Designing a nanobody against the CFA/I fimbrial subunit C usher protein

A phenylalanine on a β-strand was the most distinctive residue of the site, offering an aromatic surface beside a tryptophan, small nonpolar residues and several acidic side chains. It belonged to the target, the CFA/I fimbrial subunit C usher protein of the Klebsiella/Raoultella group. All structures here were modeled, so every effect on binding is a prediction, not a measurement.

Target sequence: MVNTNFSGKGRMMAQINGQNYPLTGKSNFISLPPYAEYKVELMNDKNSEDSVDIVNGRRNKVVLYPGNVSVINPEIKQLVTVFGRVKDRRGGYYANADIHNHIGKTRTDELGEFAMDVDKRYPVITLVDKFGGICEVDLDLREAKGAVWVGEIPCEIQQQTASVTGDIKNVY

Starting nanobody sequence: EVQLVESGGGQVETGGSLRLSCQASGSISDYKFMAWFRQRPGKEREFVATIRIDRNTITYGSSVKGRFTISRDNAKSTVYLQMNSLKPEDTAVYYCYAQLGITISWGQGTQVTVSS

The two are predicted to dock like this:
């Protein structure tokens, strides 16, 4: 049984010993002869408009016996590659600033432009400027597929600096 | 450092074809992705196509899917955008875009004009 955690006709397949099985539901039951070892590889359907990322559980080995069910629970994310430019309150741009999310990190260029993968289920990016100031931005990716230019996104720095001696913070 | 040089823009009639090229510094196999964007007159920059080197996947914008094809030639360090069945709405400056490590770069752009 392969759990994809979404209904996605034409989005994913399981290749099992060289044969392809479409994964059309959130839970997918595939009946196979017992007393055999199976190599299960999960993959995107090349014809899908939506890409998914199989973060974990892409390749599996299972041995089947009569009456048993092997369960495969891959970690799958719906990623969108986001392209944009981060703008400060004064109309300038955050150049050479670090941006991260729970997936990875990148850096803005000289014009405040960036590209990174964003999970549609947690579409938040965090910018850190060269002085340690932090800004979080929520992105609206509900209609995005694969990749999107989100334009100029405003980011107001909330002052947060590393403490040398403890939690001395700006409370202003 | 990433340097990108676009070429292949020009004027073509509706229904015609053009192929854009983007030559990148270094080896394409080291890039995370390469992409095409365009900016139509009076519009914001729009995603056209990307080829993800790190995932070996291709994605198209909905307005060009089925008409445009992105490809690469590693030996020439070049990414192509084959544009078929061109429409006046495809008139724009087309930009090459790439990421190498954490470094992002844009090309200077190439003009595509599709006449009625």
């Amino acid at each position: 049984m392969v759990n994809t955690n979404f209904s996605g006709k034409g989005r994913m397949m399981a290749q099992i010993n060289g044969q392809n099985y479409p994964l059309t539901g959130k839970s997918n039951f595939i009946s196979l002869p017992p007393y055999a070892e199976y190599k299960v590889e999960l993959m995107n359907d090349k014809n899908s408009e939506d890409s998914v990322d199989i973060v974990n559980g892409r390749r599996n080995k299972v041995v089947l016996y009569p009456g048993n069910v092997s369960v495969i629970n891959p970690e799958i994310k719906q990623l969108v590659t986001v392209f944009g430019r981060v703008k400060d309150r004064r109309g300038g741009y955050y150049a050479n600033a670090d941006i991260h999310n729970h997936i990875g990190k990148t850096r803005t260029d000289e014009l405040g432009e960036f590209a990174m993968d964003v999970d549609k289920r947690y579409p938040v990016i965090t910018l850190v400027d060269k002085f340690g100031g932090i800004c979080e931005v929520d992105l609206d990716l509900r209609e995005a597929k694969g990749a999107v230019w989100v334009g100029e996104i405003p980011c107001e720095i909330q002052q947060q600096t590393a403490s040398v001696t403890g939690d001395i913070k700006n409370v202003y | 450092e990433v340097q990108l040089v676009e070429s292949g823009g020009g004027q073509v009639e509706t229904g015609g074809s053009l192929r854009l090229s983007c030559q990148a510094s270094g080896s394409i196999s080291d890039y995370k992705f390469m992409a095409w964007f365009r900016q139509r007159p009076g519009k914001e920059r729009e995603f056209v196509a990307t080829i993800r080197i790190d995932r070996n996947t291709i994605t198209y914008g909905s307005s060009v899917k089925g008409r445009f094809t992105i490809s690469r030639d590693n030996a020439k360090s070049t990414v192509y955008l084959q544009m078929n069945s061109l429409k006046p709405e495809d008139t724009a400056v087309y930009y090459c875009y790439a990421q190498l490590g954490i470094t992002i770069s844009w090309g200077q752009g190439t003009q595509v004009t599709v006449s009625s």

Numbering runs sequentially along each chain and follows no antibody scheme. In the starting model, the target's Phe83 was met by the binder's Phe33 in CDR1, Phe37 in the framework and Tyr97 in CDR3. The binder's Arg52 and Arg55, both in CDR2, formed salt bridges with the target's Asp117, while its Ile104 in CDR3 rested against the target's Phe114 and Ala115. Each variant was made from the best design so far, the incumbent, and compared with it.

With T59S, in CDR2, predicted binding was essentially unchanged. Thr59 had only grazed the target loop around Lys145 and Gly146, and the smaller serine settled against Gly146. The missing methyl group apparently mattered little, and the starting design remained the incumbent.

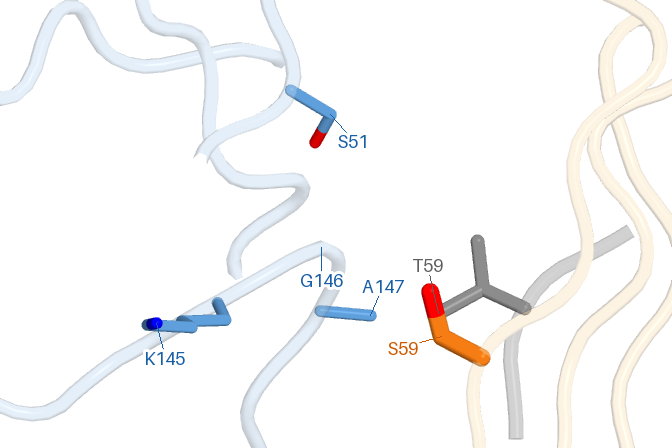
T59S near the target's Ser51, Lys145, Gly146 and Ala147, with the old side chain gray, the new one orange and target residues blue. Throughout, dashed lines are the polar contacts of just the one model drawn; a bond that most other predictions lack is treated as absent in the text.

The pair R52H and I102E also left predicted affinity about level. His52 kept a hydrogen bond to the target's Asp117 but gave up the arginine's salt bridge and its hydrogen bond to Thr81. In CDR3, Glu102 gained a salt bridge with the target's Lys105 and a backbone hydrogen bond to Thr106, which the isoleucine had hardly reached. Gain and loss may have offset each other, and neither substitution was kept.

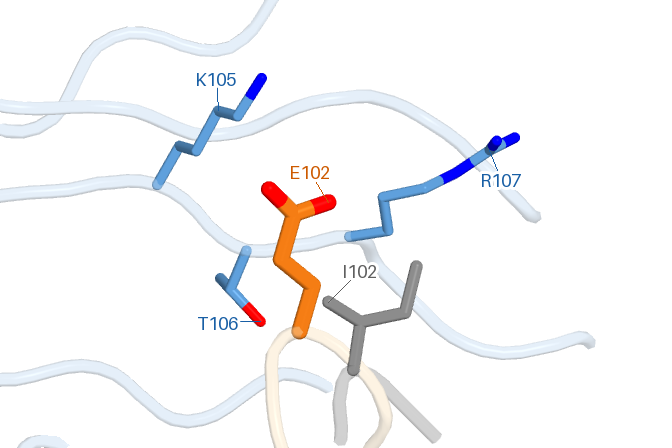
I102E beside the target's Lys105, Thr106 and Arg107.

R52K with I104L was predicted to improve binding. The pose shifted, and Lys52 bridged the target's Asp53 as well as Asp117 while preserving the hydrogen bond to Thr81. Leu104 lay against the target's Glu113 and Phe114, and the binder's Thr57 and Lys65 gained hydrogen bonds to the target's Asp53 and the backbone of Glu49, respectively. A flexible cation suits a spot between carboxylates, although the benefit could not be assigned to either substitution alone. This variant became the incumbent.

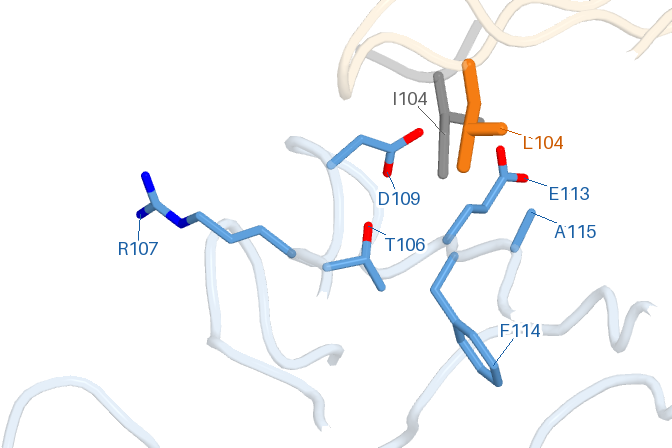
I104L with the target's Glu113, Phe114 and Ala115 among the surrounding residues.

K52P was disfavored by the calculation. Proline has no charge and cannot donate a hydrogen bond, and it made no lasting contact where lysine had engaged the target's Asp53, Asp117 and Thr81. The hydrogen bonds from the binder's Thr57 and Lys65 disappeared too. Its Arg55 picked up Thr81, apparently too little compensation, and Lys52 stayed.

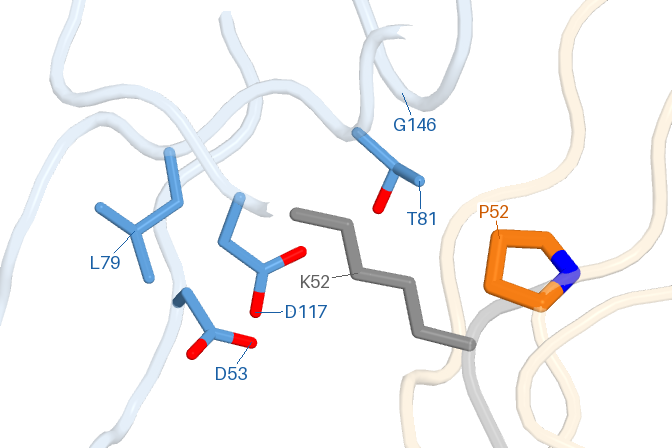
K52P facing the target's Asp53, Thr81 and Asp117.

Predicted affinity decreased with R55P, I58A, T59L and Y97D. Pro55 lost the salt bridge to the target's Asp117, Ala58 lost a backbone hydrogen bond to Ser51, and Leu59 simply maintained contact with Gly146. Asp97 scarcely reached the target's Phe83, against which the tyrosine ring had rested. The pose moved, and the binder's Lys52 parted from Asp53. Both polar and aromatic losses could have contributed, and the variant was dropped.

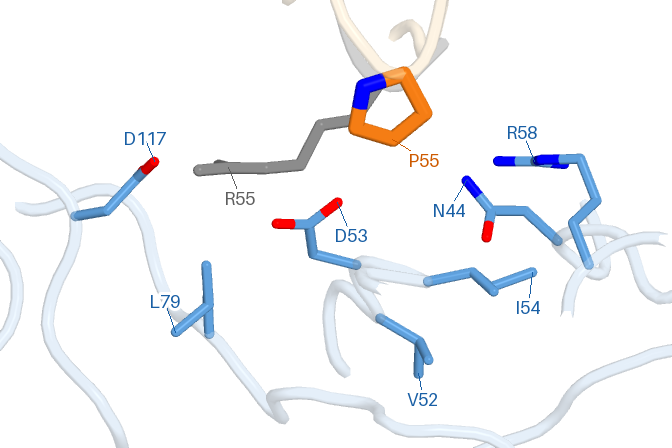
R55P near the target's Asn44, Val52, Asp53, Arg58 and Asp117.

T59N alone was expected to enhance affinity. Asparagine retained the threonine's contact with the target's Gly146 and added a hydrogen bond to Ser51. Its amide plausibly reached a partner that the shorter threonine and serine had missed. Asn59 joined Lys52 and Leu104 in the new incumbent.

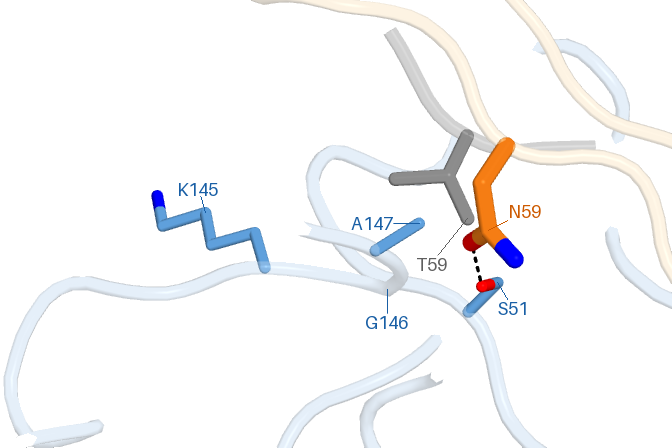
T59N with the target's Ser51, Lys145, Gly146 and Ala147.

Under K52N, T57I, I58E and Y97F, predicted binding was greatly reduced. Neutral Asn52 held only a hydrogen bond to the target's Asp117, and Ile57 could not replace the threonine's hydrogen bond to Asp53. Glu58 found a salt bridge with the target's Lys46, and Phe97 still lay against Phe83, but the binder's Phe33 slipped from that ring toward Thr81. Weaker ties to the aspartates and to Phe83 may both have counted. The incumbent stood.

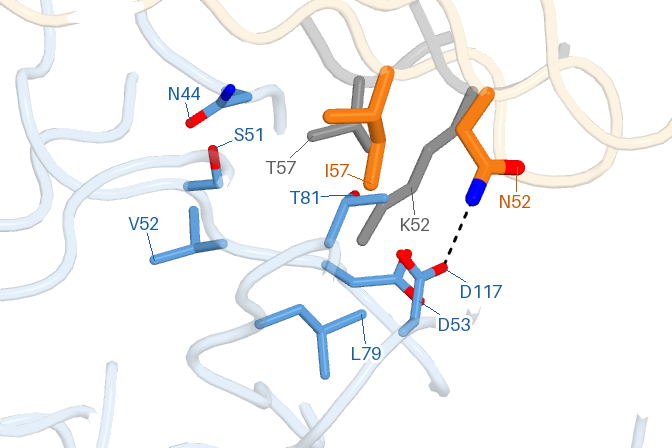
K52N and T57I opposite the target's Ser51, Asp53, Thr81 and Asp117.

The combination K52D, T57D, N59T and Q99L was favored by the calculation. In a shifted pose, Asp52 left the lysine's acidic partners for the target's Gly146, and Asp57 moved from Asp53 to Lys145 and Gly146. The restored Thr59 gave up the bond to Ser51. In CDR3, Leu99 made nonpolar contact with the target's Ala115, which glutamine had only brushed. Meanwhile the binder's Lys32 in CDR1 formed a salt bridge with Asp117, so that residue still had a positive partner, which may explain why the charge reversal at 52 was tolerated. No single substitution could be credited, and the whole set passed into the incumbent.

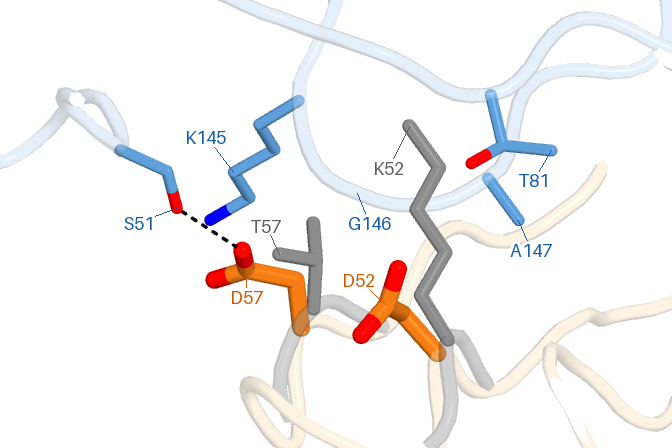
K52D and T57D near the target's Lys145, Gly146 and Ala147, with the old binder laid onto the new pose.

F33W with L104V was predicted to impair binding severely. Phe33 had fitted against the target's Thr81, Phe83 and Ala147, and Leu104 had spanned Glu113, Phe114 and Ala115. The variant could not be placed reliably, so crowding by tryptophan and the shorter reach of valine were only possible explanations. Both substitutions were discarded.

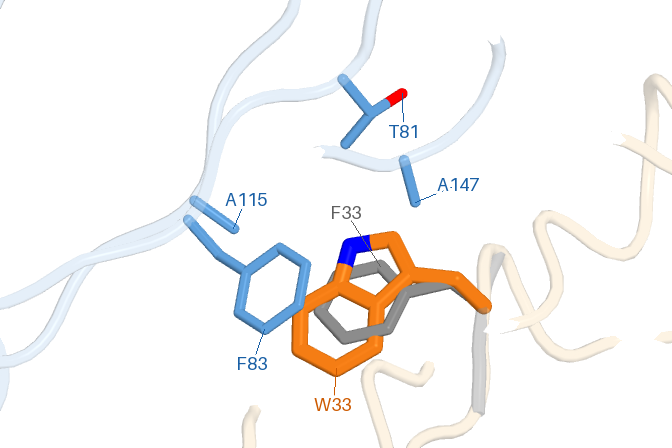
F33W near the target's Thr81, Phe83, Ala115 and Ala147, with the variant laid onto the earlier design's pose.

Predicted affinity fell steeply with F33L, T50W, R55Y and T59L, and again no dependable complex emerged. The set removed the ring at 33 and the charge of Arg55, by then paired with the target's Asp53. It also put a bulky indole in CDR2 where Thr50 had met the target's Ala147, and enlarged the lightly engaged residue 59. The effects could not be separated, and none of the set was retained.

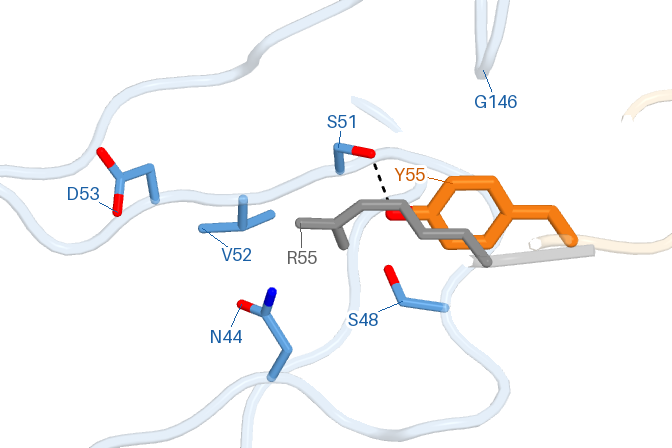
R55Y near the target's Asn44, Ser51, Val52 and Asp53.

T50R by itself was expected to reduce affinity sharply. The small threonine had sat against the target's Ala147, whereas the arginine variant had no trustworthy binding arrangement. Together with the variant carrying tryptophan here, this suggested little room for a large side chain, although burying a charge may also have been costly. Thr50 remained.

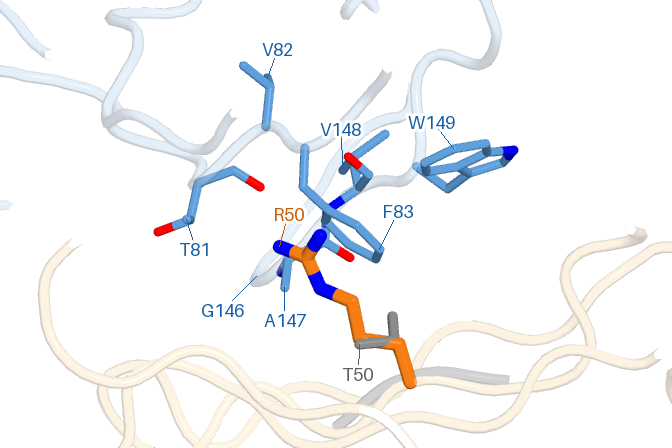
T50R near the target's Phe83, Gly146, Ala147 and Trp149, with the variant laid onto the earlier design's pose.

D52G, Y97I, L99Q and L104M together were strongly disfavored by the calculation. Gly52 lost its hold on the target's Gly146, and Gln99 drew back from Ala115. Ile97 only skimmed the target's Phe83 and lacked the hydroxyl with which tyrosine had bonded to Glu113. Met104 extended to Phe83, and the shifted pose gave the binder's Arg45 and Arg55 salt bridges to Glu113 and Asp117, respectively. Those gains apparently could not offset the looser fit elsewhere, and the incumbent was kept.

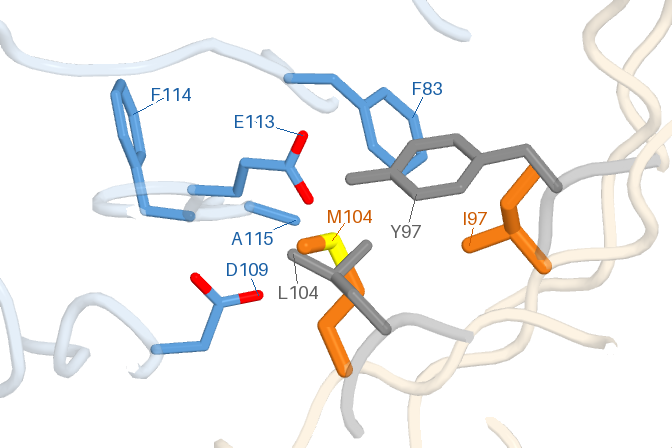
L104M and Y97I beside the target's Phe83, Glu113, Phe114 and Ala115.

For F33V with D52T, predicted binding was much reduced. Val33 still touched the target's Thr81 and Ala147 but no longer reached Phe83, and the binder's Ala35 lost that ring as well. Thr52 kept the contact with the target's Gly146 and added Ala147. Uncovering Phe83 therefore seemed the likelier cause, though it was not tested in isolation. The variant was set aside.

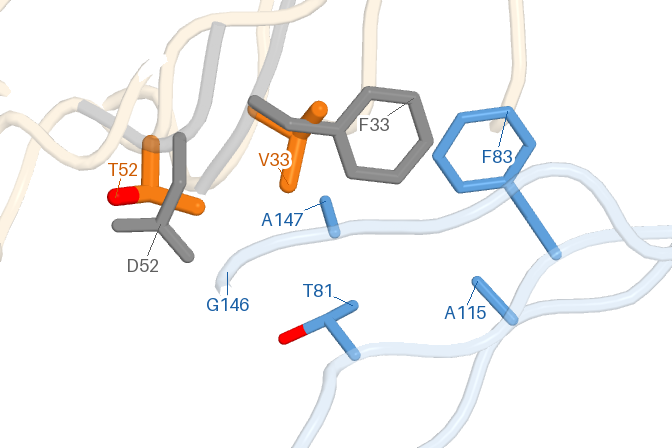
F33V and D52T with the target's Thr81, Phe83, Gly146 and Ala147.

R55K with D57N made no appreciable difference to predicted affinity. Lys55 preserved the salt bridge to the target's Asp53, though not the contact with Ser51, and Asn57 lay along Lys145 and Gly146 as aspartate had. This suggested that either cation could serve at 55 and that a negative charge at 57 was dispensable. The incumbent did not change.

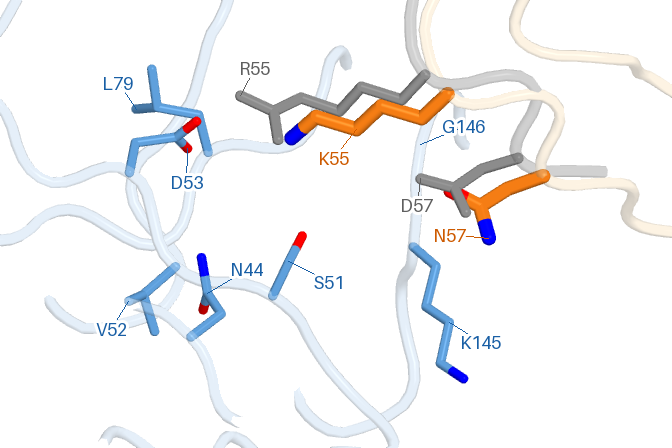
R55K and D57N near the target's Ser51, Asp53, Lys145 and Gly146.

F33I, Y97H, L99K and L104F were predicted to impair binding greatly. They replaced the binder's Phe33 and Tyr97, both of which had met the target's Phe83, put a charge where Leu99 had touched Ala115, and enlarged residue 104 beside Phe114. Any of these could have disturbed the nonpolar core, but without a credible model of the complex the cause stayed open. The variant was rejected.

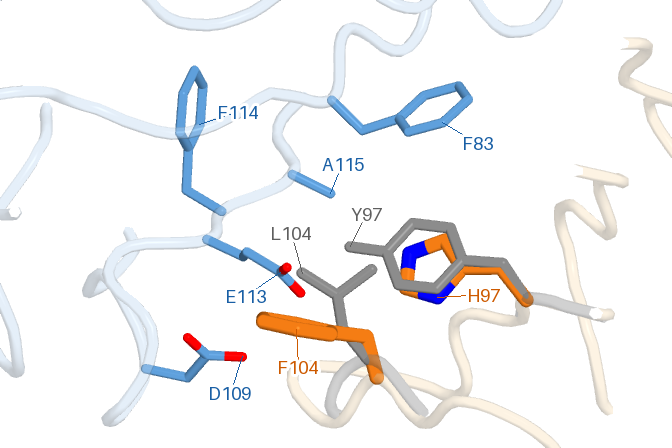
L104F and Y97H near the target's Phe83, Glu113, Phe114 and Ala115, with the variant laid onto the earlier design's pose.

The best design overall differed from the start by R52D, T57D, Q99L and I104L. Its predicted binding was far better than that of the starting nanobody, and its interface was modeled with moderate confidence.

Final nanobody sequence: EVQLVESGGGQVETGGSLRLSCQASGSISDYKFMAWFRQRPGKEREFVATIDIDRNDITYGSSVKGRFTISRDNAKSTVYLQMNSLKPEDTAVYYCYALLGITLSWGQGTQVTVSS

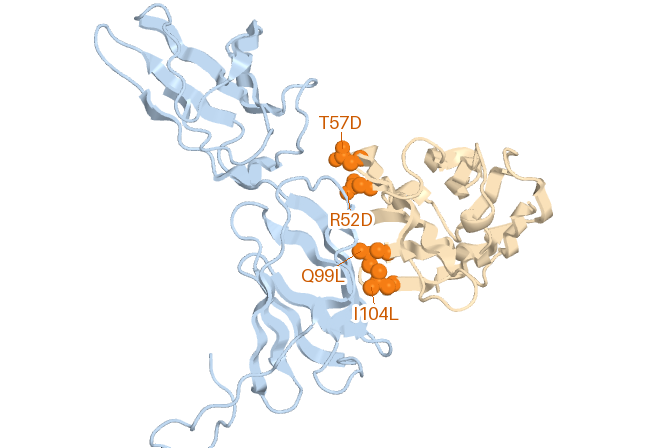
The final complex, with the target pale blue, the binder pale orange and side chains that differ from the start shown as orange spheres.

The predictions favored a binder that surrounded the target's Phe83 with aromatic rings, from Phe33, Phe37 and Tyr97, and covered its Trp149 with Phe37 and Phe47. Leucines at 99 and 104 suited the strand from the target's Glu113 to Ala115, where the binder's Tyr97 and Trp106 donated hydrogen bonds to Glu113. The target's aspartates were best met by cations, with Lys32 at Asp117 and arginine or lysine at 55 for Asp53. The needs of binder position 52 depended on the pose: lysine fitted when it faced those aspartates, while short polar side chains at 52 and 57 fitted along the target's Lys145 and Gly146. The binder's Glu44 remained close to the like-charged Glu152 of the target, an untested possible liability. The calculations argued against a large residue at 50, against proline at 52 and, on evidence from combined substitutions only, against replacing Phe33 or Tyr97.